A binder for this bacterial ABC transporter substrate-binding protein faces a mixed surface. The site is largely helical, with aliphatic and aromatic side chains lying among lysines, an arginine and several carboxylates. The chemical problem is to cover the nonpolar groups without leaving the charged ones stripped of water and unpaired.

Target sequence: MTLEKAKKLLAVQADFGGFYNANGAKLILAEVQREHGQAAVDALIRELELERIFGFAPGTTFDGSLLVKSKFG

The starting design, a 78-residue minibinder with three helices: MSAAEILAARRERWKKGPIPISDEELKELREDMKAIIRREYERKVAAGRISEEEAEMLGRMMLNYQEENFEIAIENLQ

Here is the predicted structure of the unmutated complex.
Amino acid sequence: MTLEKAKKLLAVQADFGGFYNANGAKLILAEVQREHGQAAVDALIRELELERIFGFAPGTTFDGSLLVKSKFG
Amino acid sequence: MSAAEILAARRERWKKGPIPISDEELKELREDMKAIIRREYERKVAAGRISEEEAEMLGRMMLNYQEENFEIAIENLQ
Repeated sequence: MTLEKAKKLLAVQADFGGFYNANGAKLILAEVQREHGQAAVDALIRELELERIFGFAPGTTFDGSLLVKSKFG
Repeated sequence: MSAAEILAARRERWKKGPIPISDEELKELREDMKAIIRREYERKVAAGRISEEEAEMLGRMMLNYQEENFEIAIENLQ
């Protein structure tokens, strides 16, 4: 997946917002992490303001793990 | 704001935002998102992170959610 496509996919997820779109963004970023590395992930987080929208700080790694509703309970 | 107004505002944001996305591109991105979901759940099974049954159930839920949101946003406004 190109970084241009990843950016557009993330923009759609960020515009929808919410629990399932946060998980969609995590799946996209996991693929970016594997194919393009951490610097690309961090650039997308900053450009799309994903820390504000989803709480993803720059430096976060994405291995495909998803949020579950009662997981931390 | 009504559901129709929310969807219309989203389409305008996607067309006119700093990362412009046309209606045609949204249809392609829907399919691309579904492909990512399928690949990611297949990887989880291959890595032993979840069972095939869990992957089918959870992957199906994520696919349905993403498809309904994209379909509502793209097709129900036309």

All structures and effects here are computed: each verdict comes from a prediction of the complex, not from an experiment. Each variant is compared with the parent sequence, the best design up to that point. Mutations are always in the binder, and target residues are labelled as such.

## Variant 1: E40Q/Q66L

Glu40 in helix 2 lies against target Leu27 and forms a salt bridge with target Arg34, while Gln66 in helix 3 hydrogen-bonds to target Gln13. The variant ranks worse. Gln40 keeps the leucine contact but trades the salt bridge for a hydrogen bond to target Glu31, and Leu66 finds no steady partner. Either polar loss could be responsible.

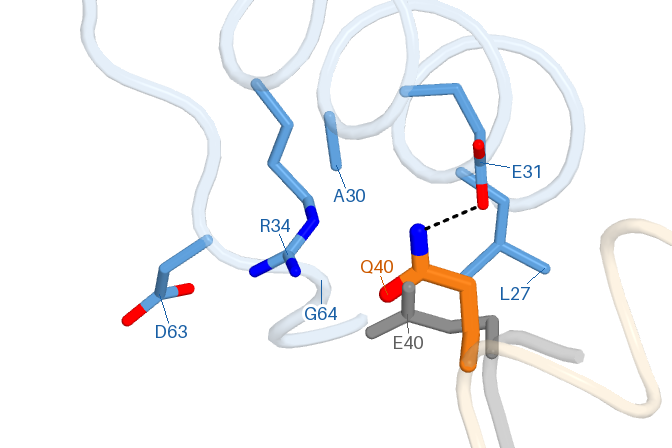
E40Q near target Leu27, Glu31 and Arg34, with the old side chain gray, the new one orange and target residues blue. Here and below, any dashes link polar atoms that lie close in one sampled model; the discussion ignores those that don't recur across predictions.

## Variant 2: E40K/R43L

Glu40 pairs with target Arg34, and Arg43, one turn along, touches that same arginine despite their like charges. Predicted binding is reduced. The complex cannot be modelled with confidence, so the new contacts are unknown, although a lysine facing target Arg34 would plausibly be repelled.

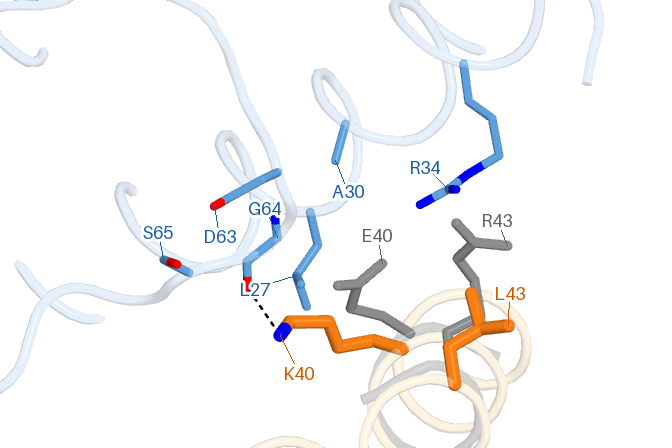
E40K/R43L with target Leu27, Arg34 and Asp63.

## Variant 3: Y41L/L63E

Tyr41 in helix 2 only grazes target Leu66, and Leu63 in helix 3 has no lasting target contact. The pair is predicted to be beneficial and enters the parent sequence. Neither new residue engages the target. Elsewhere, Leu7 reaches target Phe16 and Glu28 pairs with target Lys5, while Ile19 leaves target Leu48. Contacts at the mutated positions do not explain the gain.

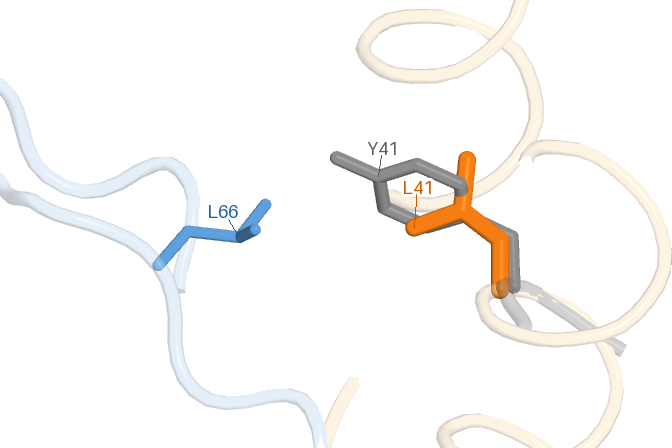
Y41L beside target Leu66.

## Variant 4: D23E/A73L

Neither Asp23 in helix 2 nor Ala73 in helix 3 touches the target consistently. Predicted binding is improved, and both mutations are carried forward. Glu23 remains unengaged, but Leu73 settles against target Val12 and Phe16. Ile72 also meets that phenylalanine, while Leu7 leaves it and Trp14 leaves target Val12. Leucine probably covers a nonpolar patch that alanine is too short to reach, though its effect is not isolated.

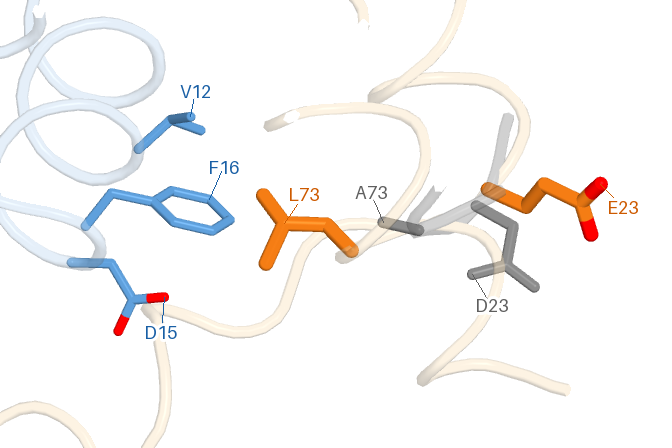
D23E/A73L with target Val12, Asp15 and Phe16.

## Variant 5: R13I/L73I

Arg13 in helix 1, initially paired with target Asp15, has no steady partner in this parent sequence. Leu73 covers target Val12 and Phe16. The predicted effect is strongly negative. Neither isoleucine holds a target contact. Isoleucine branches closer to the backbone than leucine and favors helices less, so shape may matter at position 73, although R13I could contribute.

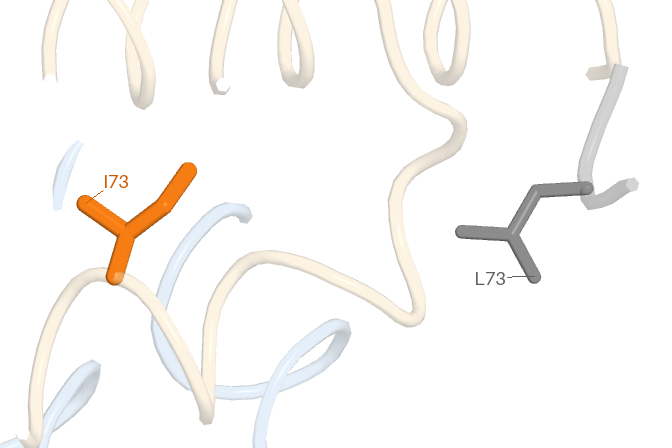
L73I, with the old binder laid onto the new pose and no target residue close enough to draw.

## Variant 6: I21L/L73Y

Ile21, in the loop before helix 2, rests against target Lys8, and Leu73 sits on target Val12 and Phe16. This combination is computed to be unfavorable. Leu21 keeps the lysine contact, and Tyr73 retains both partners while adding target Asp15. The contacts give no clear cause, but a bulky phenol may fit the patch less well.

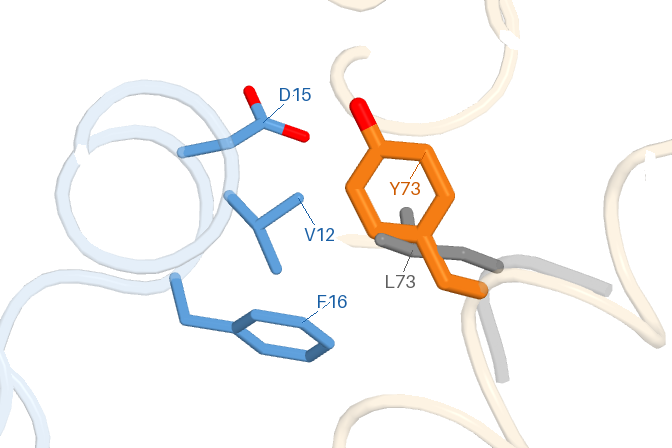
L73Y against target Val12, Asp15 and Phe16.

## Variant 7: R13Y/L58F

Arg13 and the helix 3 residue Leu58 both lack steady target contacts in the parent sequence. The mutations are predicted to be neutral and are not kept. Neither aromatic ring finds the target, which probably explains the indifference. This tolerance at position 13 also points toward L73I as the larger problem in variant 5.

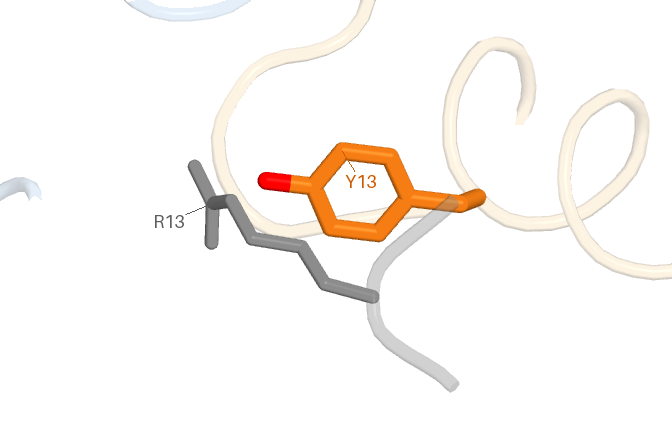
R13Y, with the old binder overlaid on the new pose and no target residue near enough to show.

## Variant 8: I19W/M33H

The loop residue Ile19 touches target Ala11, while Met33 in helix 2 nestles among target Leu9, Gly24 and Ile28. The variant ranks far worse. Trp19 loses contact, whereas His33 keeps methionine's neighbors and hydrogen-bonds to target Gln13. That bond may not repay the cost of placing a rigid, polar ring in a nonpolar hollow, though the loop mutation may share the blame.

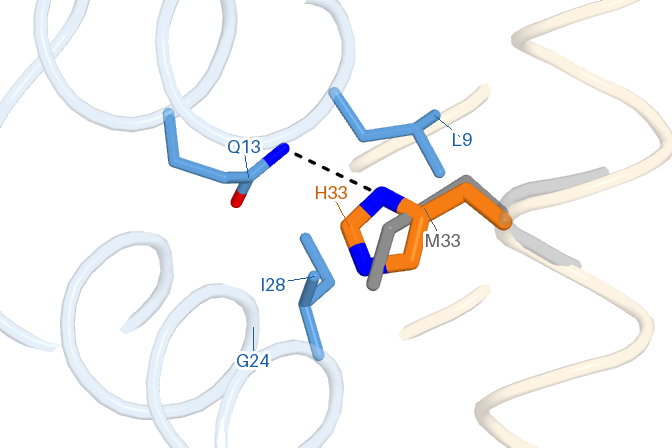
M33H among target Leu9, Gln13, Gly24 and Ile28.

## Variant 9: R38V/E40M

Arg38 in helix 2 has no regular target partner. Glu40 bridges to target Arg34 and touches target Leu27 and the like-charged target Glu31. Predicted binding is greatly reduced. Val38 stays off the target, and Met40 contacts target Leu27 and Gly64 without the salt bridge. Every variant replacing Glu40 has ranked worse, suggesting that its charge matters, though valine may also weaken the helix.

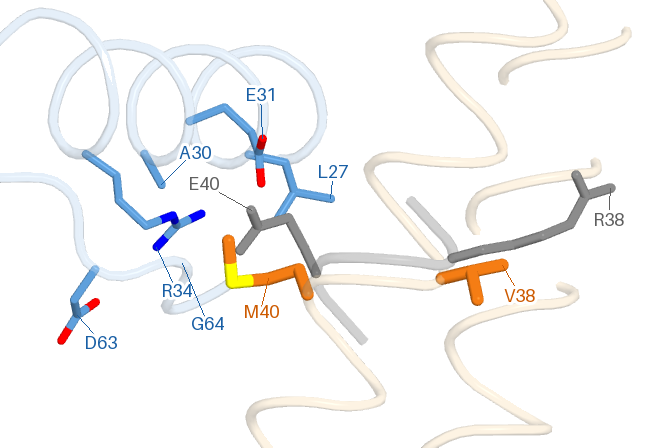
R38V/E40M with target Leu27, Glu31, Arg34 and Gly64.

## Variant 10: Y65F/Q66K

In helix 3, Tyr65 leans on target Tyr20 and Gln66 hydrogen-bonds to target Gln13. The pair is predicted to be strongly deleterious. The binder shifts, neither new residue holds a contact, and Met33 exchanges target Leu9 for target Leu27. The tyrosine hydroxyl, the glutamine amide or both may help set the binder's position.

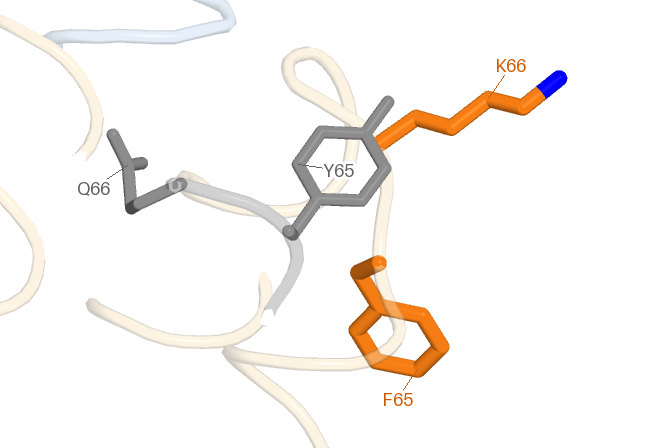
Y65F/Q66K, with the old binder laid onto the new pose and no target residue within drawing range.

## Variant 11: W14M/Q66S

Trp14 in helix 1 lies against target Asp15, and Gln66 bonds to target Gln13. The result is computed to be highly unfavorable. Met14 touches target Val12 and Asp15, Ser66 loses the hydrogen bond, and the binder again shifts. Serine is probably too short to replace glutamine. All three variants that alter Gln66 lose this bond and rank worse, although each carries a second mutation.

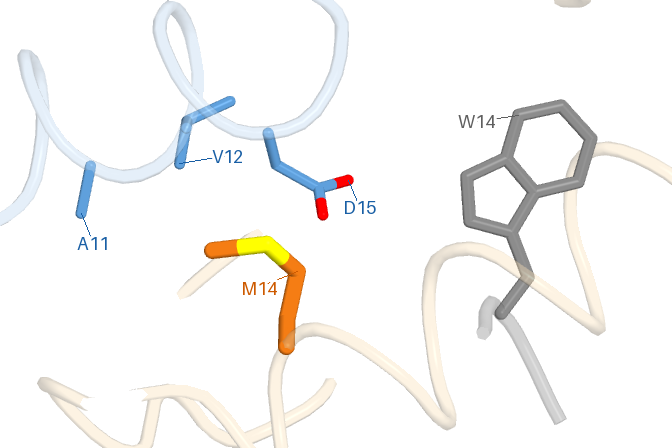
W14M near target Ala11, Val12 and Asp15, with the old binder overlaid on the new pose.

## Variant 12: W14R/L77N

Trp14 contacts target Asp15, while Leu77, near the end of helix 3, has no steady partner. This variant ranks better and becomes the parent sequence. Neither Arg14 nor Asn77 holds onto the target, but Arg13 now lies against target Asp15 and Phe16, and binder Met1 reaches target Tyr20. The benefit may be indirect, through a resettling of helix 1.

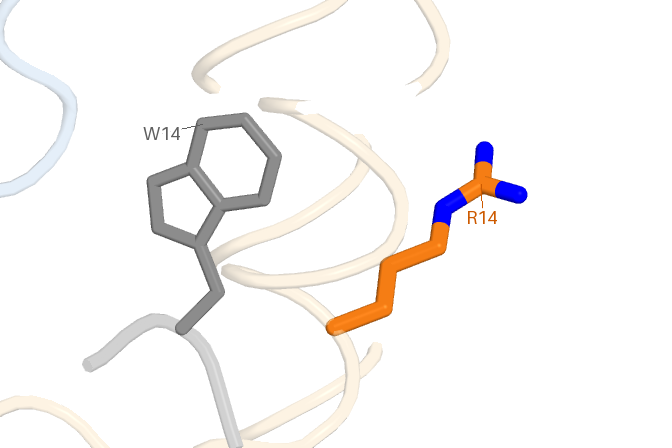
W14R, with the old binder laid onto the new pose and no target residue close enough to appear.

## Variant 13: D32F/R39M

Along helix 2, Asp32 forms a salt bridge with target Lys5, and Arg39 forms one with target Glu31. Predicted binding is sharply reduced. Phe32 touches target Met1 and Lys5, and Met39 touches target Glu31, but neither can offset a charge. Losing the two ion pairs is the likely cause, even though Arg43 takes over the pairing with target Glu31.

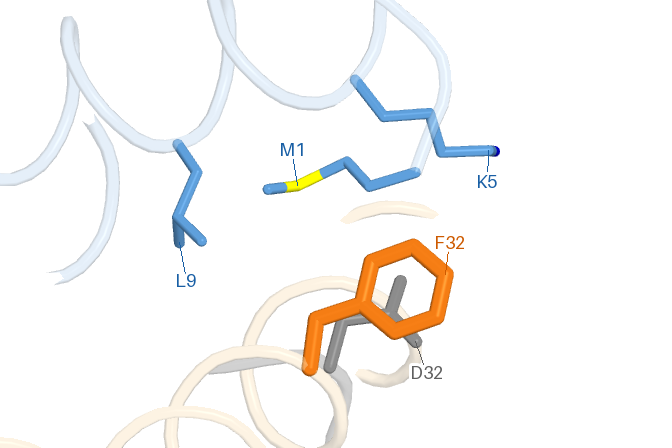
D32F beside target Met1, Lys5 and Leu9.

## Variant 14: R13H/I72F

Arg13 now forms a salt bridge with target Asp15 and, like Ile72 in helix 3, touches target Phe16. The predicted effect is negative. Phe72 keeps its contact, but His13 loses both partners, and Arg49 no longer pairs with target Asp63. Histidine, shorter and mostly uncharged, probably cannot stand in for an engaged arginine. In variant 7, there was no such contact to lose.

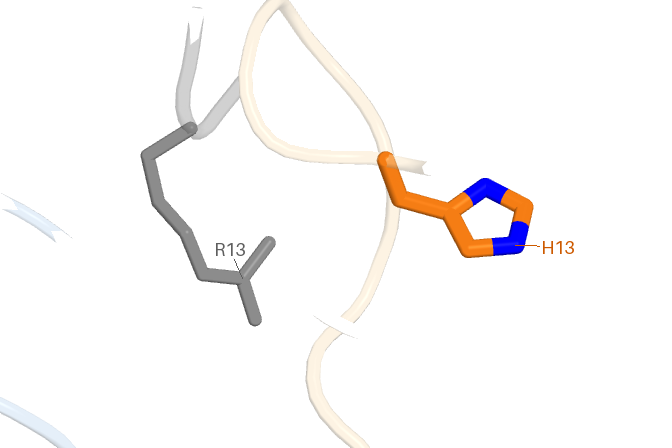
R13H, with the old binder overlaid on the new pose and no target residue near enough to draw.

## Variant 15: I21W/E25S

Ile21 only brushes target Lys8 and Val12, while Glu25 in helix 2 forms a salt bridge with that lysine. The mutations are predicted to be deleterious. Trp21 reaches target Ala11 and Val12, but Ser25 has no partner, and Tyr65 loses a hydrogen bond to target Asn21. The added nonpolar contact apparently fails to make up for the polar losses.

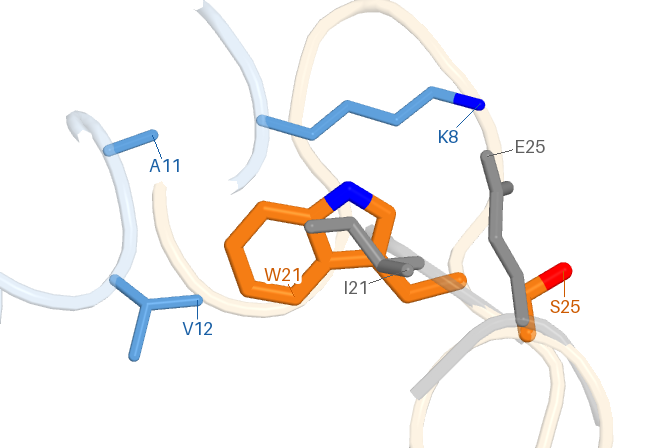
I21W/E25S with target Lys8, Ala11 and Val12.

## Variant 16: K44Y/R49G

Lys44 in helix 2 hydrogen-bonds to the backbone of target Gly64, and Arg49 in the following loop pairs with target Asp63. The variant ranks worse. Tyr44 lies along target Gly64 and Ser65 without the hydrogen bond, and Gly49 makes no steady contact. This target loop seems to prefer positively charged donors, although glycine may also loosen the binder's own loop.

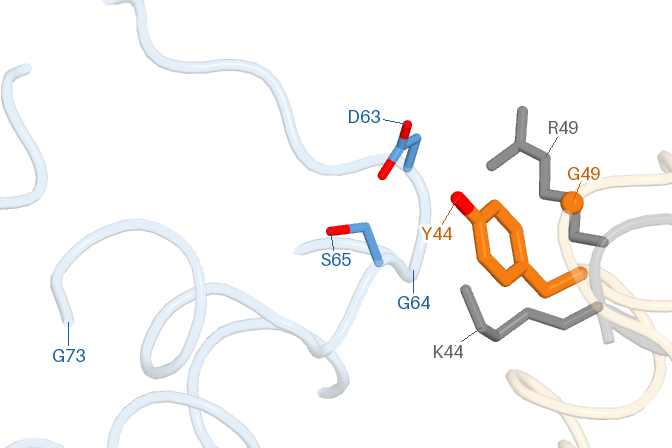
K44Y/R49G near target Asp63, Gly64 and Ser65.

## What the target asks of a binder

The best design overall is variant 12, which carries W14R/D23E/Y41L/L63E/A73L/L77N. It ranks far better than the starting design, and its interface is predicted with confidence.

Final sequence: MSAAEILAARRERRKKGPIPISEEELKELREDMKAIIRRELERKVAAGRISEEEAEMLGRMMENYQEENFEILIENNQ

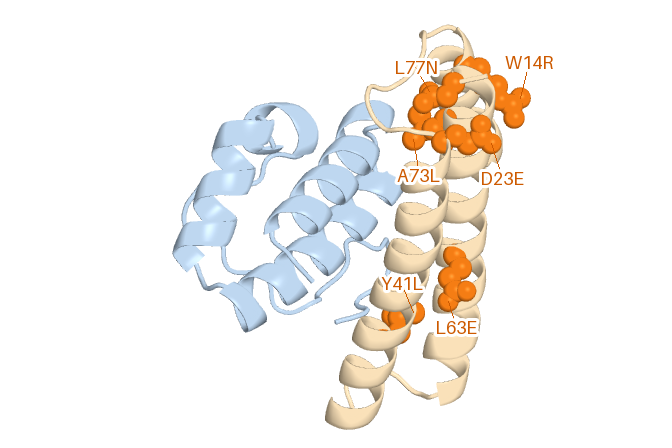
The whole final complex, with the target pale blue, the binder pale orange and side chains that differ from the start as orange spheres.

Because mutations come in pairs, preferences at single positions remain inferences. The predictions favor a nonpolar center on helix 2, where Leu29, Met33, Ile36 and Ile37 together cover target Leu9, Leu27 and Ile28. Helix 3 covers a second patch, target Val12 and Phe16, using Phe70, Ile72 and Leu73. At position 73, designs with leucine rank above those with alanine, isoleucine or tyrosine.

Around these patches, the predictions favor complementary charges: acidic residues at binder positions 25, 32 and 40 for target Lys8, Lys5 and Arg34, and arginines at 13, 39 and 49 for target Asp15, Glu31 and Asp63. They also favor keeping Lys44, Tyr65 and Gln66 as hydrogen-bond partners for target Gly64, Asn21 and Gln13.

The changes to avoid, by these predictions, are trading salt bridges or hydrogen bonds for hydrophobic bulk, placing a polar ring at position 33, and assuming that any large side chain will serve at position 73.